Stepwise changes to a minibinder against a Sulfitobacter DUF995 protein

The starting design was a 91-residue minibinder with no well-defined position on its target, a DUF995 domain-containing protein (possibly just one domain of it) from an unclassified Sulfitobacter. All structures here were predicted, and effects on binding were read from scoring those models, not from experiment.

Target sequence: MSSDFTATNGPCGPTAPTSRARRVASILAVCLAISACESTTDQTPILADTMKPAPETLLRMFANRTEGWNRGSGSYYGADGTWRAVNTTEQSLGLGRWYVTTQSKLCTESIWRWRQDFGTETGEKTTSCRYFRKDADGQLWSTSESADGPWYPFNKDRLSRGNQISSEFTRLARYLEIAKTP

Starting design: MSKEEILKEIDEKIQEAIEELKEISESDIEKRFKVAKKLIESFTEEQKEVLKEFLERDDAKAYEIGGGLELVVDKEENDVEFILKYKLEEE

The two are predicted to dock like this:
């Protein structure tokens, strides 16, 4: 796994569906994607030389965008505050909302649903946030652990305009037999 | 000061922000966040403690003040914050 496009900027929010029942079998490197918070090529910025981006910058950057994680998987940030996600490897979907705080955090409140042996499971609602900083060169950095890091370069190229997961979300919703969507 | 009196003071500050938001275009995200930040900074520590307690009640709802702003408890920071659910004009 040698990509410097690494998913360090990917969905670091552990809103990905790994309920207890879905133990990490280490589909190996998925780990890499999940732990977009991980270690390749890490250049942690010196926090004193960074600043928080304006919250409205984050809002505009994510609104009506799909953030890709890997092929077919990703999350959609609706301009109305809705949030949807699909994980095609786990065959799960996420539903919730997203928002930005005055401290330049991007947060998602979501539940996840997946198939188990005897039906569809629904996880508990969780909130996952990313902090953002901008360095002197204008490069954005994000972290999902705490305001202290670890920090990873944020890759804007993973954001695409529009709902790029709509078809797959519909397929998964049918596969999971969700009687209605939230 | 009683919790009820503190909540009343909080509500008065919120109402002032609501009036301020009426004068701001819905598309002016920067000014709306500025109002939210100013409001948060105006709360005393005592007001924040009462507000957190109020917002964490089982029967409490998110407290919307208009302009897409909701007041919530940021559980990670154990503090109150505003979130912005903003409907951007898309073409």
């Amino acid at each position: 796994m040698s990509s410097d496009f690494t998913a360090t900027n990917g969905p670091c929010g552990p809103t990905a569906p790994t309920s207890r029942a879905r133990r990490v079998a280490s589909i190996l490197a998925v780990c890499l994607a999940i732990s977009a918070c991980e270690s390749t090529t890490d250049q942690t910025p010196i926090l004193a030389d960074t600043m928080k981006p304006a919250p409205e910058t984050l809002l505009r950057m994510f609104a009506n965008r799909t953030e890709g994680w890997n092929r077919g998987s990703g999350s959609y940030y609706g301009a109305d505050g809705t949030w949807r996600a699909v994980n095609t490897t786990e065959q799960s979907l996420g539903l919730g909302r997203w928002y930005v705080t005055t401290q330049s955090k991007l947060c998602t409140e979501s539940i996840w649903r997946w198939r188990q042996d005897f039906g569809t499971e629904t996880g508990e609602k969780t909130t996952s946030c990313r902090y953002f900083r901008k360095d002197a060169d204008g490069q954005l950095w994000s972290t999902s652990e705490s305001a202290d890091g670890p920090w990873y370069p944020f890759n804007k190229d993973r954001l695409s305009r529009g709902n790029q997961i709509s078809s797959e979300f519909t397929r998964l919703a049918r596969y999971l037999e969700i009687a209605k969507t939230p | 000061m009683s919790k009820e009196e503190i909540l009343k003071e909080i509500d008065e500050k919120i109402q002032e922000a609501i009036e301020e938001l009426k004068e701001i275009s819905e598309s002016d995200i920067e000014k709306r966040f500025k109002v939210a930040k100013k409001l948060i900074e105006s709360f005393t520590e005592e007001q924040k403690e009462v507000l957190k307690e109020f917002l964490e009640r089982d029967d409490a709802k998110a407290y919307e003040i208009g302009g897409g702003l909701e007041l919530v408890v940021d559980k990670e920071e154990n503090d109150v914050e505003f979130i912005l659910k903003y409907k951007l004009e898309e073409e």

Each step changed the binder and was compared with the parent, the best design up to that point.

Step 1, F33R/K85R, scored below the starting design. It put arginine in place of a phenylalanine in the binder's second helix and a lysine in one of its loops. Neither model settled on the target, so there were no contacts to explain the difference, and the changes were dropped.

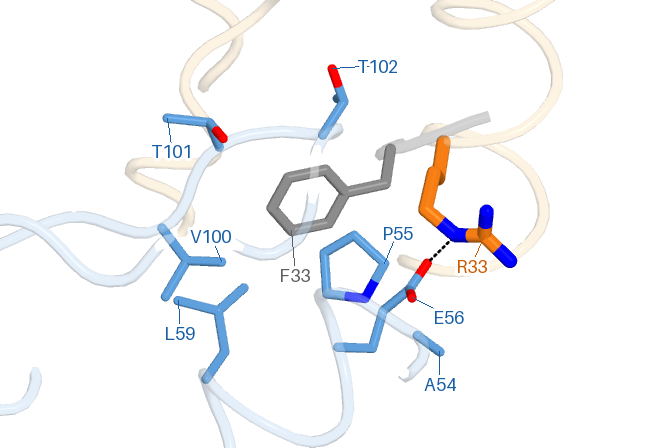
F33R near target P55, E56, L59 and V100, with the old side chain in gray, the new one in orange and target residues in blue. Each close-up shows one of several predicted models, with close polar atoms joined by dashes; the discussion ignores those that don't recur across predictions.

With Y86F/L88F in step 2, predicted affinity increased, and the binder took up a defined position. Both residues lay in a binder loop. F86 only grazed target A79, while F88 rested against target L59, A63 and A79 and made a main-chain hydrogen bond with A79. Nonpolar rings plausibly suited this greasy patch, though their contributions could not be separated. This became the parent.

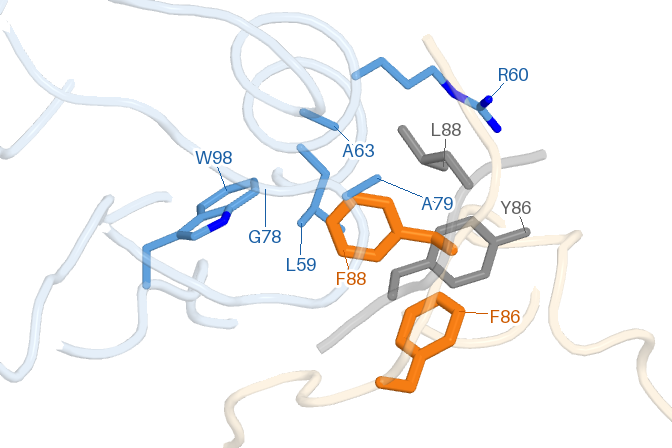
Y86F/L88F with target L59, R60, A63, A79 and W98.

Step 3 made E30L in the second helix, and the modelled interface improved. The glutamate had pressed against target E56, placing like charges together. Leucine kept that contact and also reached target R60, so relief of repulsion was the likely gain. Elsewhere, binder F82 met target T102, and binder E81 lost a hydrogen bond to target T101. The change was kept.

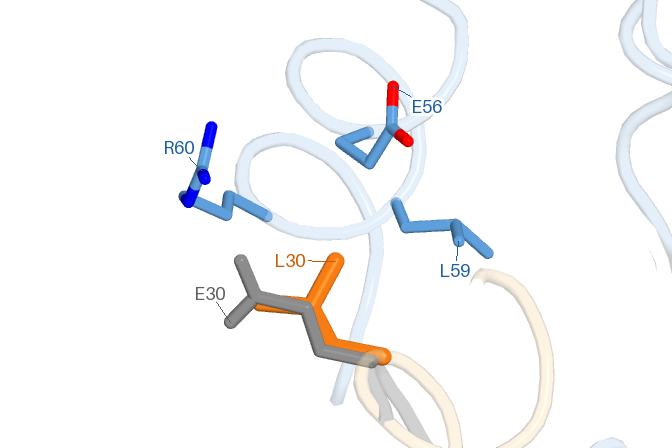
E30L with target E56, L59 and R60, the earlier binder superposed on the variant's pose.

The E81N/F86N variant of step 4 was predicted to bind more weakly. In the binder's third strand, N81 preserved the glutamate's hydrogen bonds to target T102 but packed less extensively. F86 had lain against target G81, whereas N86 hydrogen-bonded to the main chain of target D80, and the binder shifted. Losing the charge, the ring or both could have been responsible, and the parent stayed.

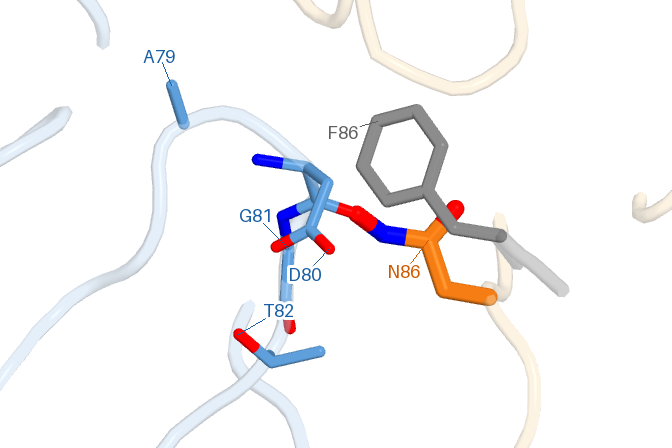
F86N with target A79, D80, G81 and T82.

In step 5, E76V/E77S, predicted affinity decreased sharply. In the parent, binder loop residue E76 had lain against target Y131 and hydrogen-bonded to it, with E77 just brushing the same tyrosine. The variant could not be placed reliably. Long acidic side chains seemed to suit this edge of the site better than short neutral ones, and both were retained.

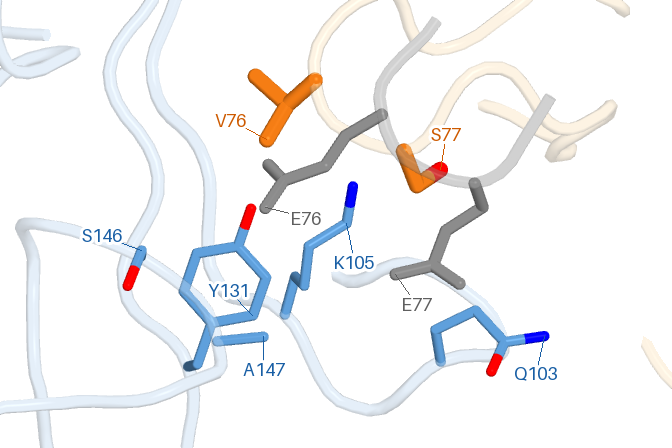
E76V/E77S with target Q103, K105, Y131, S146 and A147.

Step 6, E81D/F88L, gave a design expected to be a stronger binder. D81 kept the hydrogen bonds to the side chain and main chain of target T102, while giving up contact with T101. F88 no longer had a steady partner in this parent, and the restored leucine made the main-chain hydrogen bond to target A79. Binder K37 lost touch with target T102. The shorter acid may have held its bonds with less freedom to move, but either change could have helped. Both were carried forward.

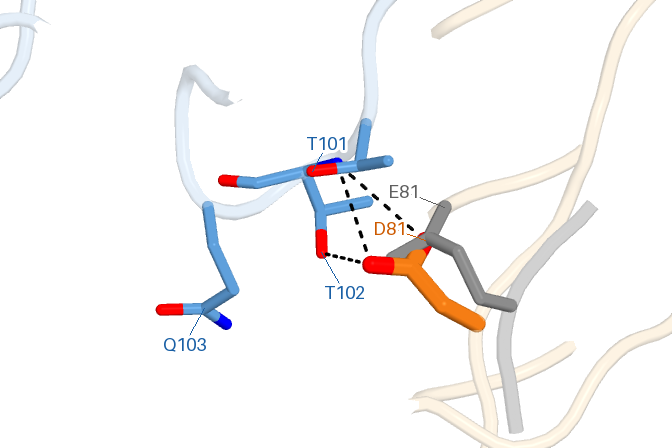
E81D with target T101, T102 and Q103.

I29R/K37R, in step 7, scored far below the parent. Both positions were in the second helix, where I29 had leaned on target L59 and K37 had lacked a consistent partner. The variant had no dependable placement. A charge against that leucine was the more obvious suspect, although the pair alone could not establish it. Neither change was kept.

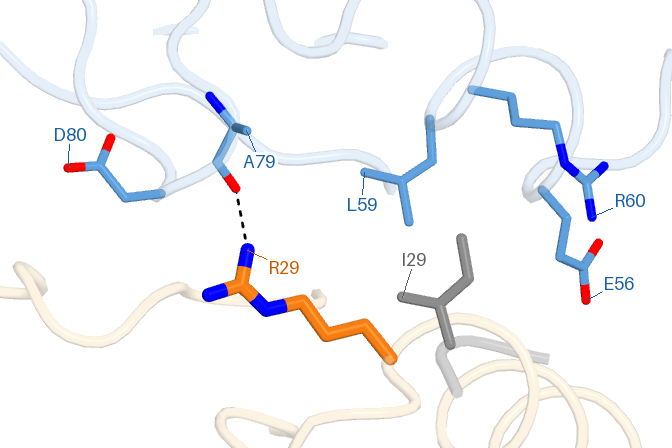
I29R with target E56, L59, R60, A79 and D80.

Step 8 tried F33M, and the modelled interface deteriorated badly. The phenylalanine had sat against P55 and E56 on the target helix, and with methionine there was no settled complex. In this parent, a flexible chain apparently could not stand in for the ring, so F33 stayed.

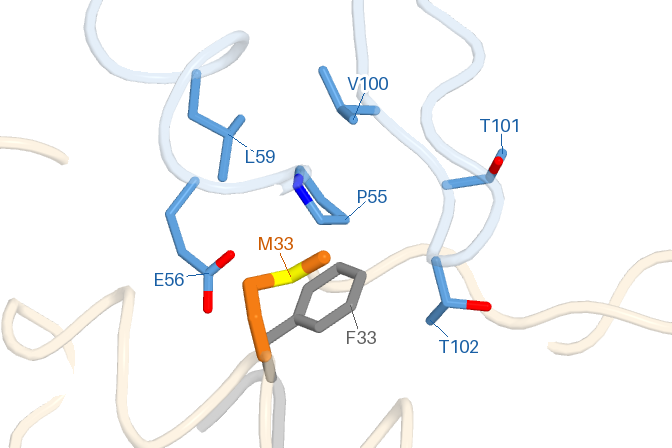
F33M with target P55, E56, L59 and V100.

D81T, in step 9, was predicted to bind much more weakly and was set aside. The aspartate had been hydrogen-bonded to both side chain and main chain of target T102, whereas the threonine variant found no clear position. A branched, neutral residue was probably a poor replacement for a carboxylate at this loop.

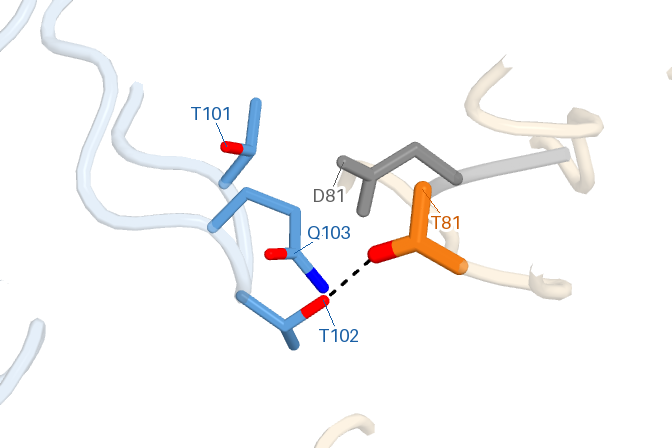
D81T with target T101, T102 and Q103.

Step 10 combined K37R/K85R, and predicted affinity increased. R37 lightly touched target P55 and T102, where the lysine had made no lasting contact, and loop position 85 had no steady partner before or after. Such sparse contacts did little to explain the gain. Each change had appeared earlier in a losing pair, a reminder that a pair's result need not describe both members. This was the new parent.

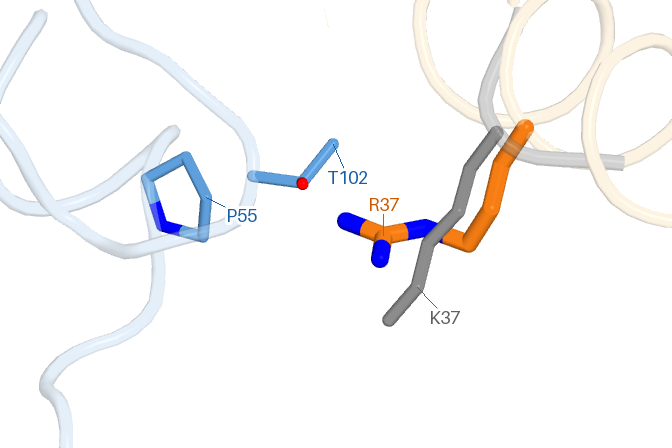
K37R with target P55 and T102.

In step 11, I29R on its own was expected to be a far weaker binder. The isoleucine's contact with target L59 again gave way to an unsettled model. This isolated the suspect from step 7 and suggested that a long, charged side chain was unwelcome against that leucine. I29 was retained.

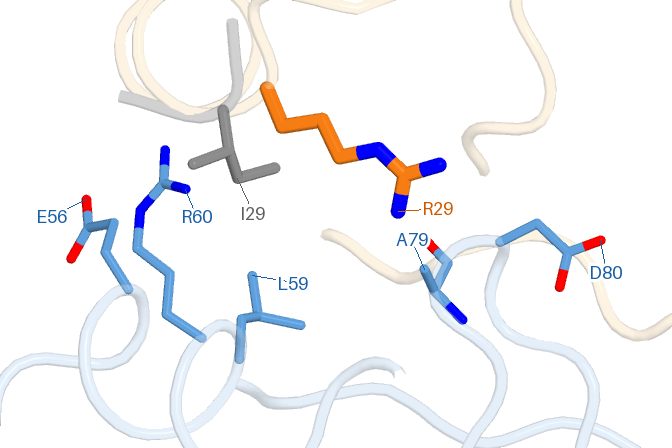
I29R with target E56, L59, R60, A79 and D80, the variant superposed on the earlier design's pose.

With E70L/D81R in step 12, the modelled interface deteriorated greatly. E70, in the binder's second strand, had formed a salt bridge with target R97, and D81 had gripped target T102. The variant lacked a reliable position and was discarded. Arginine, bulky and positive, could hardly accept hydrogen bonds as aspartate did, but the loss of E70 may also have counted.

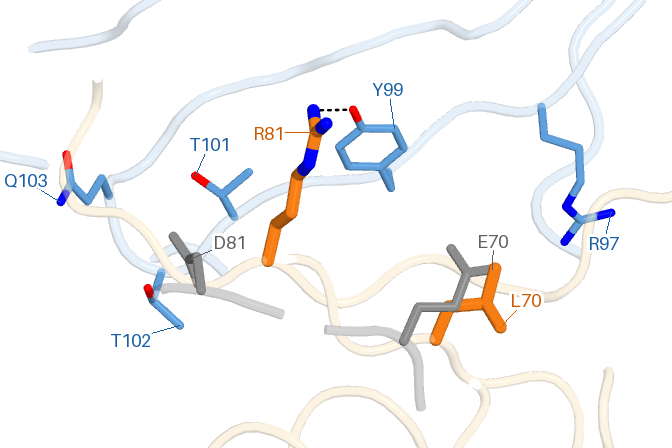
E70L/D81R with target R97, Y99, T101, T102 and Q103.

Step 13, the conservative change E70D, scored far below the parent. The salt bridge to target R97 survived, and binder F33 gained contact with target T102. However, binder E77, F82 and K87 came away from target Q103, T102 and D80, respectively. The shorter side chain may have kept its bridge at the expense of the fit elsewhere, and it was not adopted.

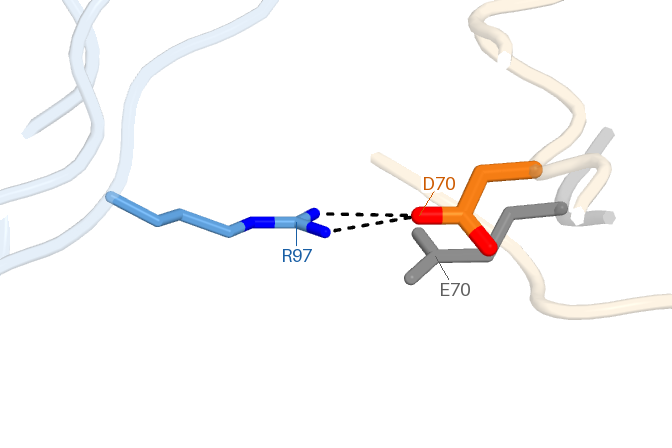
E70D with target R97.

Step 14 returned to D81T, now with R37 and R85 present, and predicted affinity again decreased steeply. This time the complex was defined. T81 touched target T101 and still bonded to the main chain of T102, but lost the side-chain hydrogen bond and packing there. New contacts from binder L30 to target R60 and binder F33 to target V100 evidently did not compensate. D81 stayed.

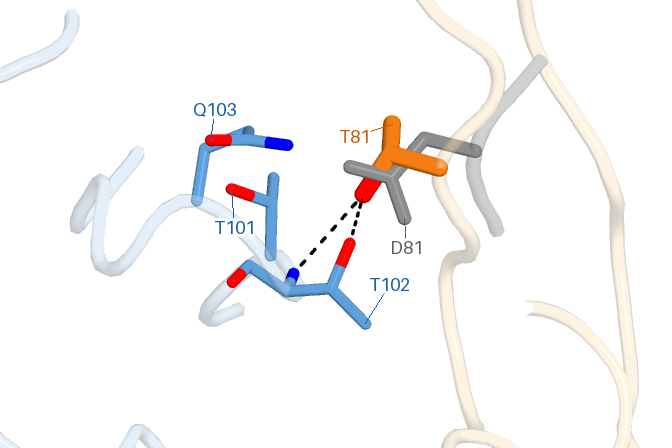
D81T beside target T101, T102 and Q103.

F33M, repeated in step 15, was predicted to bind more tightly. Methionine kept the ring's contacts with target P55, E56 and L59 and extended to V100. The binder shifted, bringing its L30 against target L59 and R60 and its K34 against target E56. It gave up the salt bridge from E70 to target R97, the hydrogen bond from E76 to target Y131 and the contact of E77 with target Q103. Closer packing on the target helix seemed to outweigh those losses. Since the parent differed from that of step 8 only by K37R/K85R, the benefit apparently depended on that background. M33 was kept.

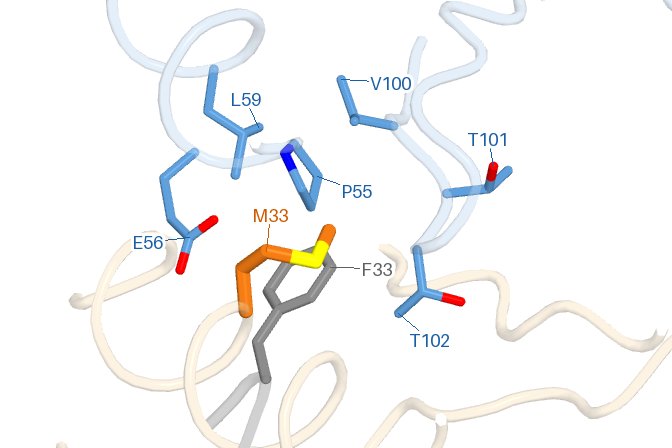
F33M beside target P55, E56, L59, V100 and T102.

Step 16, A36L/L88M, was expected to give a weaker binder. In the second helix, L36 pressed on target T102, which alanine had only skimmed. M88 exchanged a glancing contact with target D80 for packing against target G96, E109, S110 and K125. Binder E76 took over the salt bridge to target K105 from D74, while binder M33 and K34 lost target V100 and E56. The added contacts may have come at the cost of the helix's seating, and the parent stood.

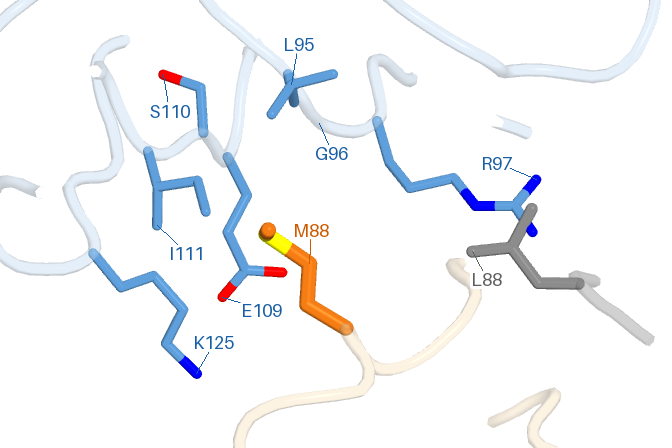
L88M with target G96, E109, S110 and K125, the earlier binder superposed on the variant's pose.

A36V, in step 17, scored far below the parent and was dropped. Valine, like alanine, only grazed target T102, but the binder moved. Its E70 and E76 recovered their bonds to target R97 and Y131, while its L30 lost target L59 and R60 and its M33 lost L59. This largely reversed the trade of step 15, suggesting that extra bulk at position 36 disturbed the more valuable helix packing.

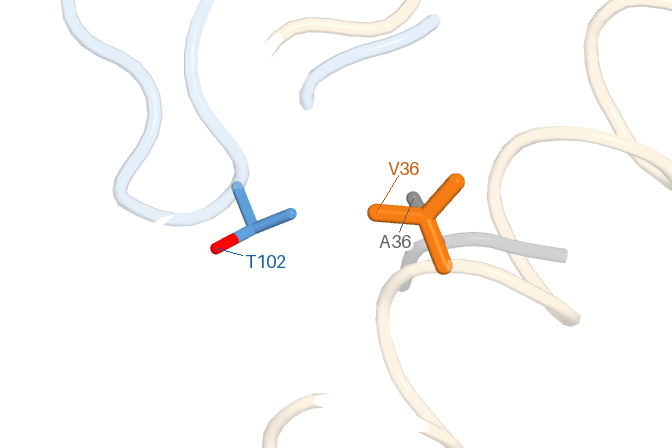
A36V with target T102.

In step 18, F82E/F86H, predicted affinity decreased drastically. F82, in the third strand, had lain against target T102 and bonded to it through the main chain. F86 had nestled among target L59, A79, D80, G81 and W98. With more polar residues at both positions no convincing complex formed, probably because nonpolar packing was lost at one or both. The phenylalanines were retained.

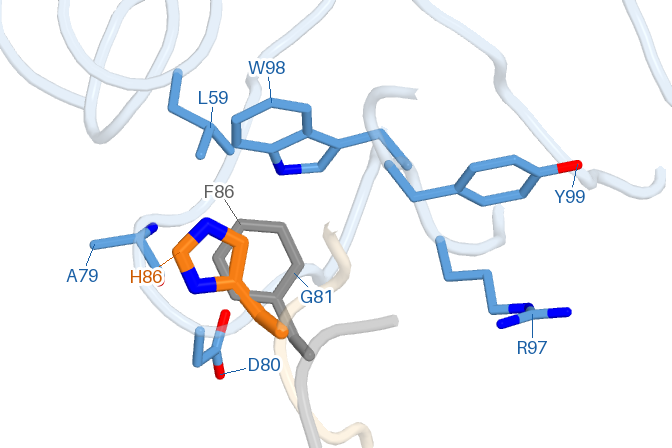
F86H with target L59, A79, D80, G81 and W98.

The best design was therefore that of step 15, carrying E30L/F33M/K37R/E81D/K85R/Y86F. It scored far above the start and had a confidently modelled interface.

Final design: MSKEEILKEIDEKIQEAIEELKEISESDILKRMKVARKLIESFTEEQKEVLKEFLERDDAKAYEIGGGLELVVDKEENDVDFILRFKLEEE

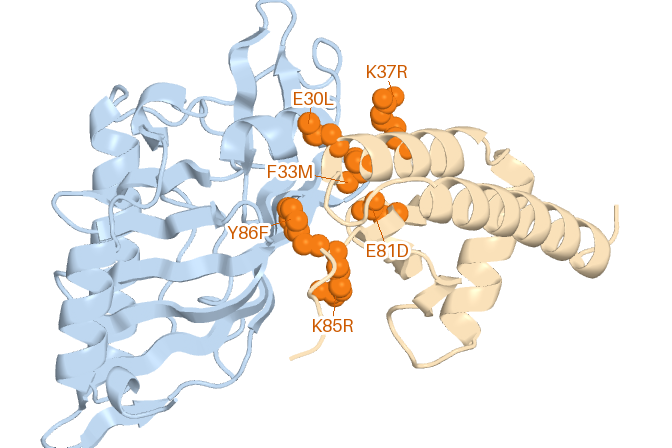
The whole final complex, with the target in pale blue, the binder in pale orange and side chains that differ from the start as orange spheres.

For this target, the predictions favored a nonpolar face against the helix bearing P55, E56, L59 and R60. The binder supplied it with I29, L30 and M33, the methionine being preferred to phenylalanine only once R37 and R85 were present. Binder F86 covered the adjoining patch around target L59, A79 and W98. At the target's T102 loop, the models favored a short acid at binder position 81, which in the final complex bonded to target T101, T102 and Q103 and paired with K105, alongside the main-chain bonds and packing of binder F82.

Complementary charges lined the rim: binder R37 with target E56, binder R85 with target E109, binder D74 with target K105 and binder E77 with target K52, while binder E76 lay against target Y131. The predictions disfavored an acid at binder position 30, arginine at 29, threonine at 81, added bulk at 36 and shortening of E70. Paired changes also argued against short neutral residues at 76 and 77 and polar replacements for F82 and F86. Overall, the models favored keeping the helix closely packed and the T102 loop held over gaining extra contacts at the edges.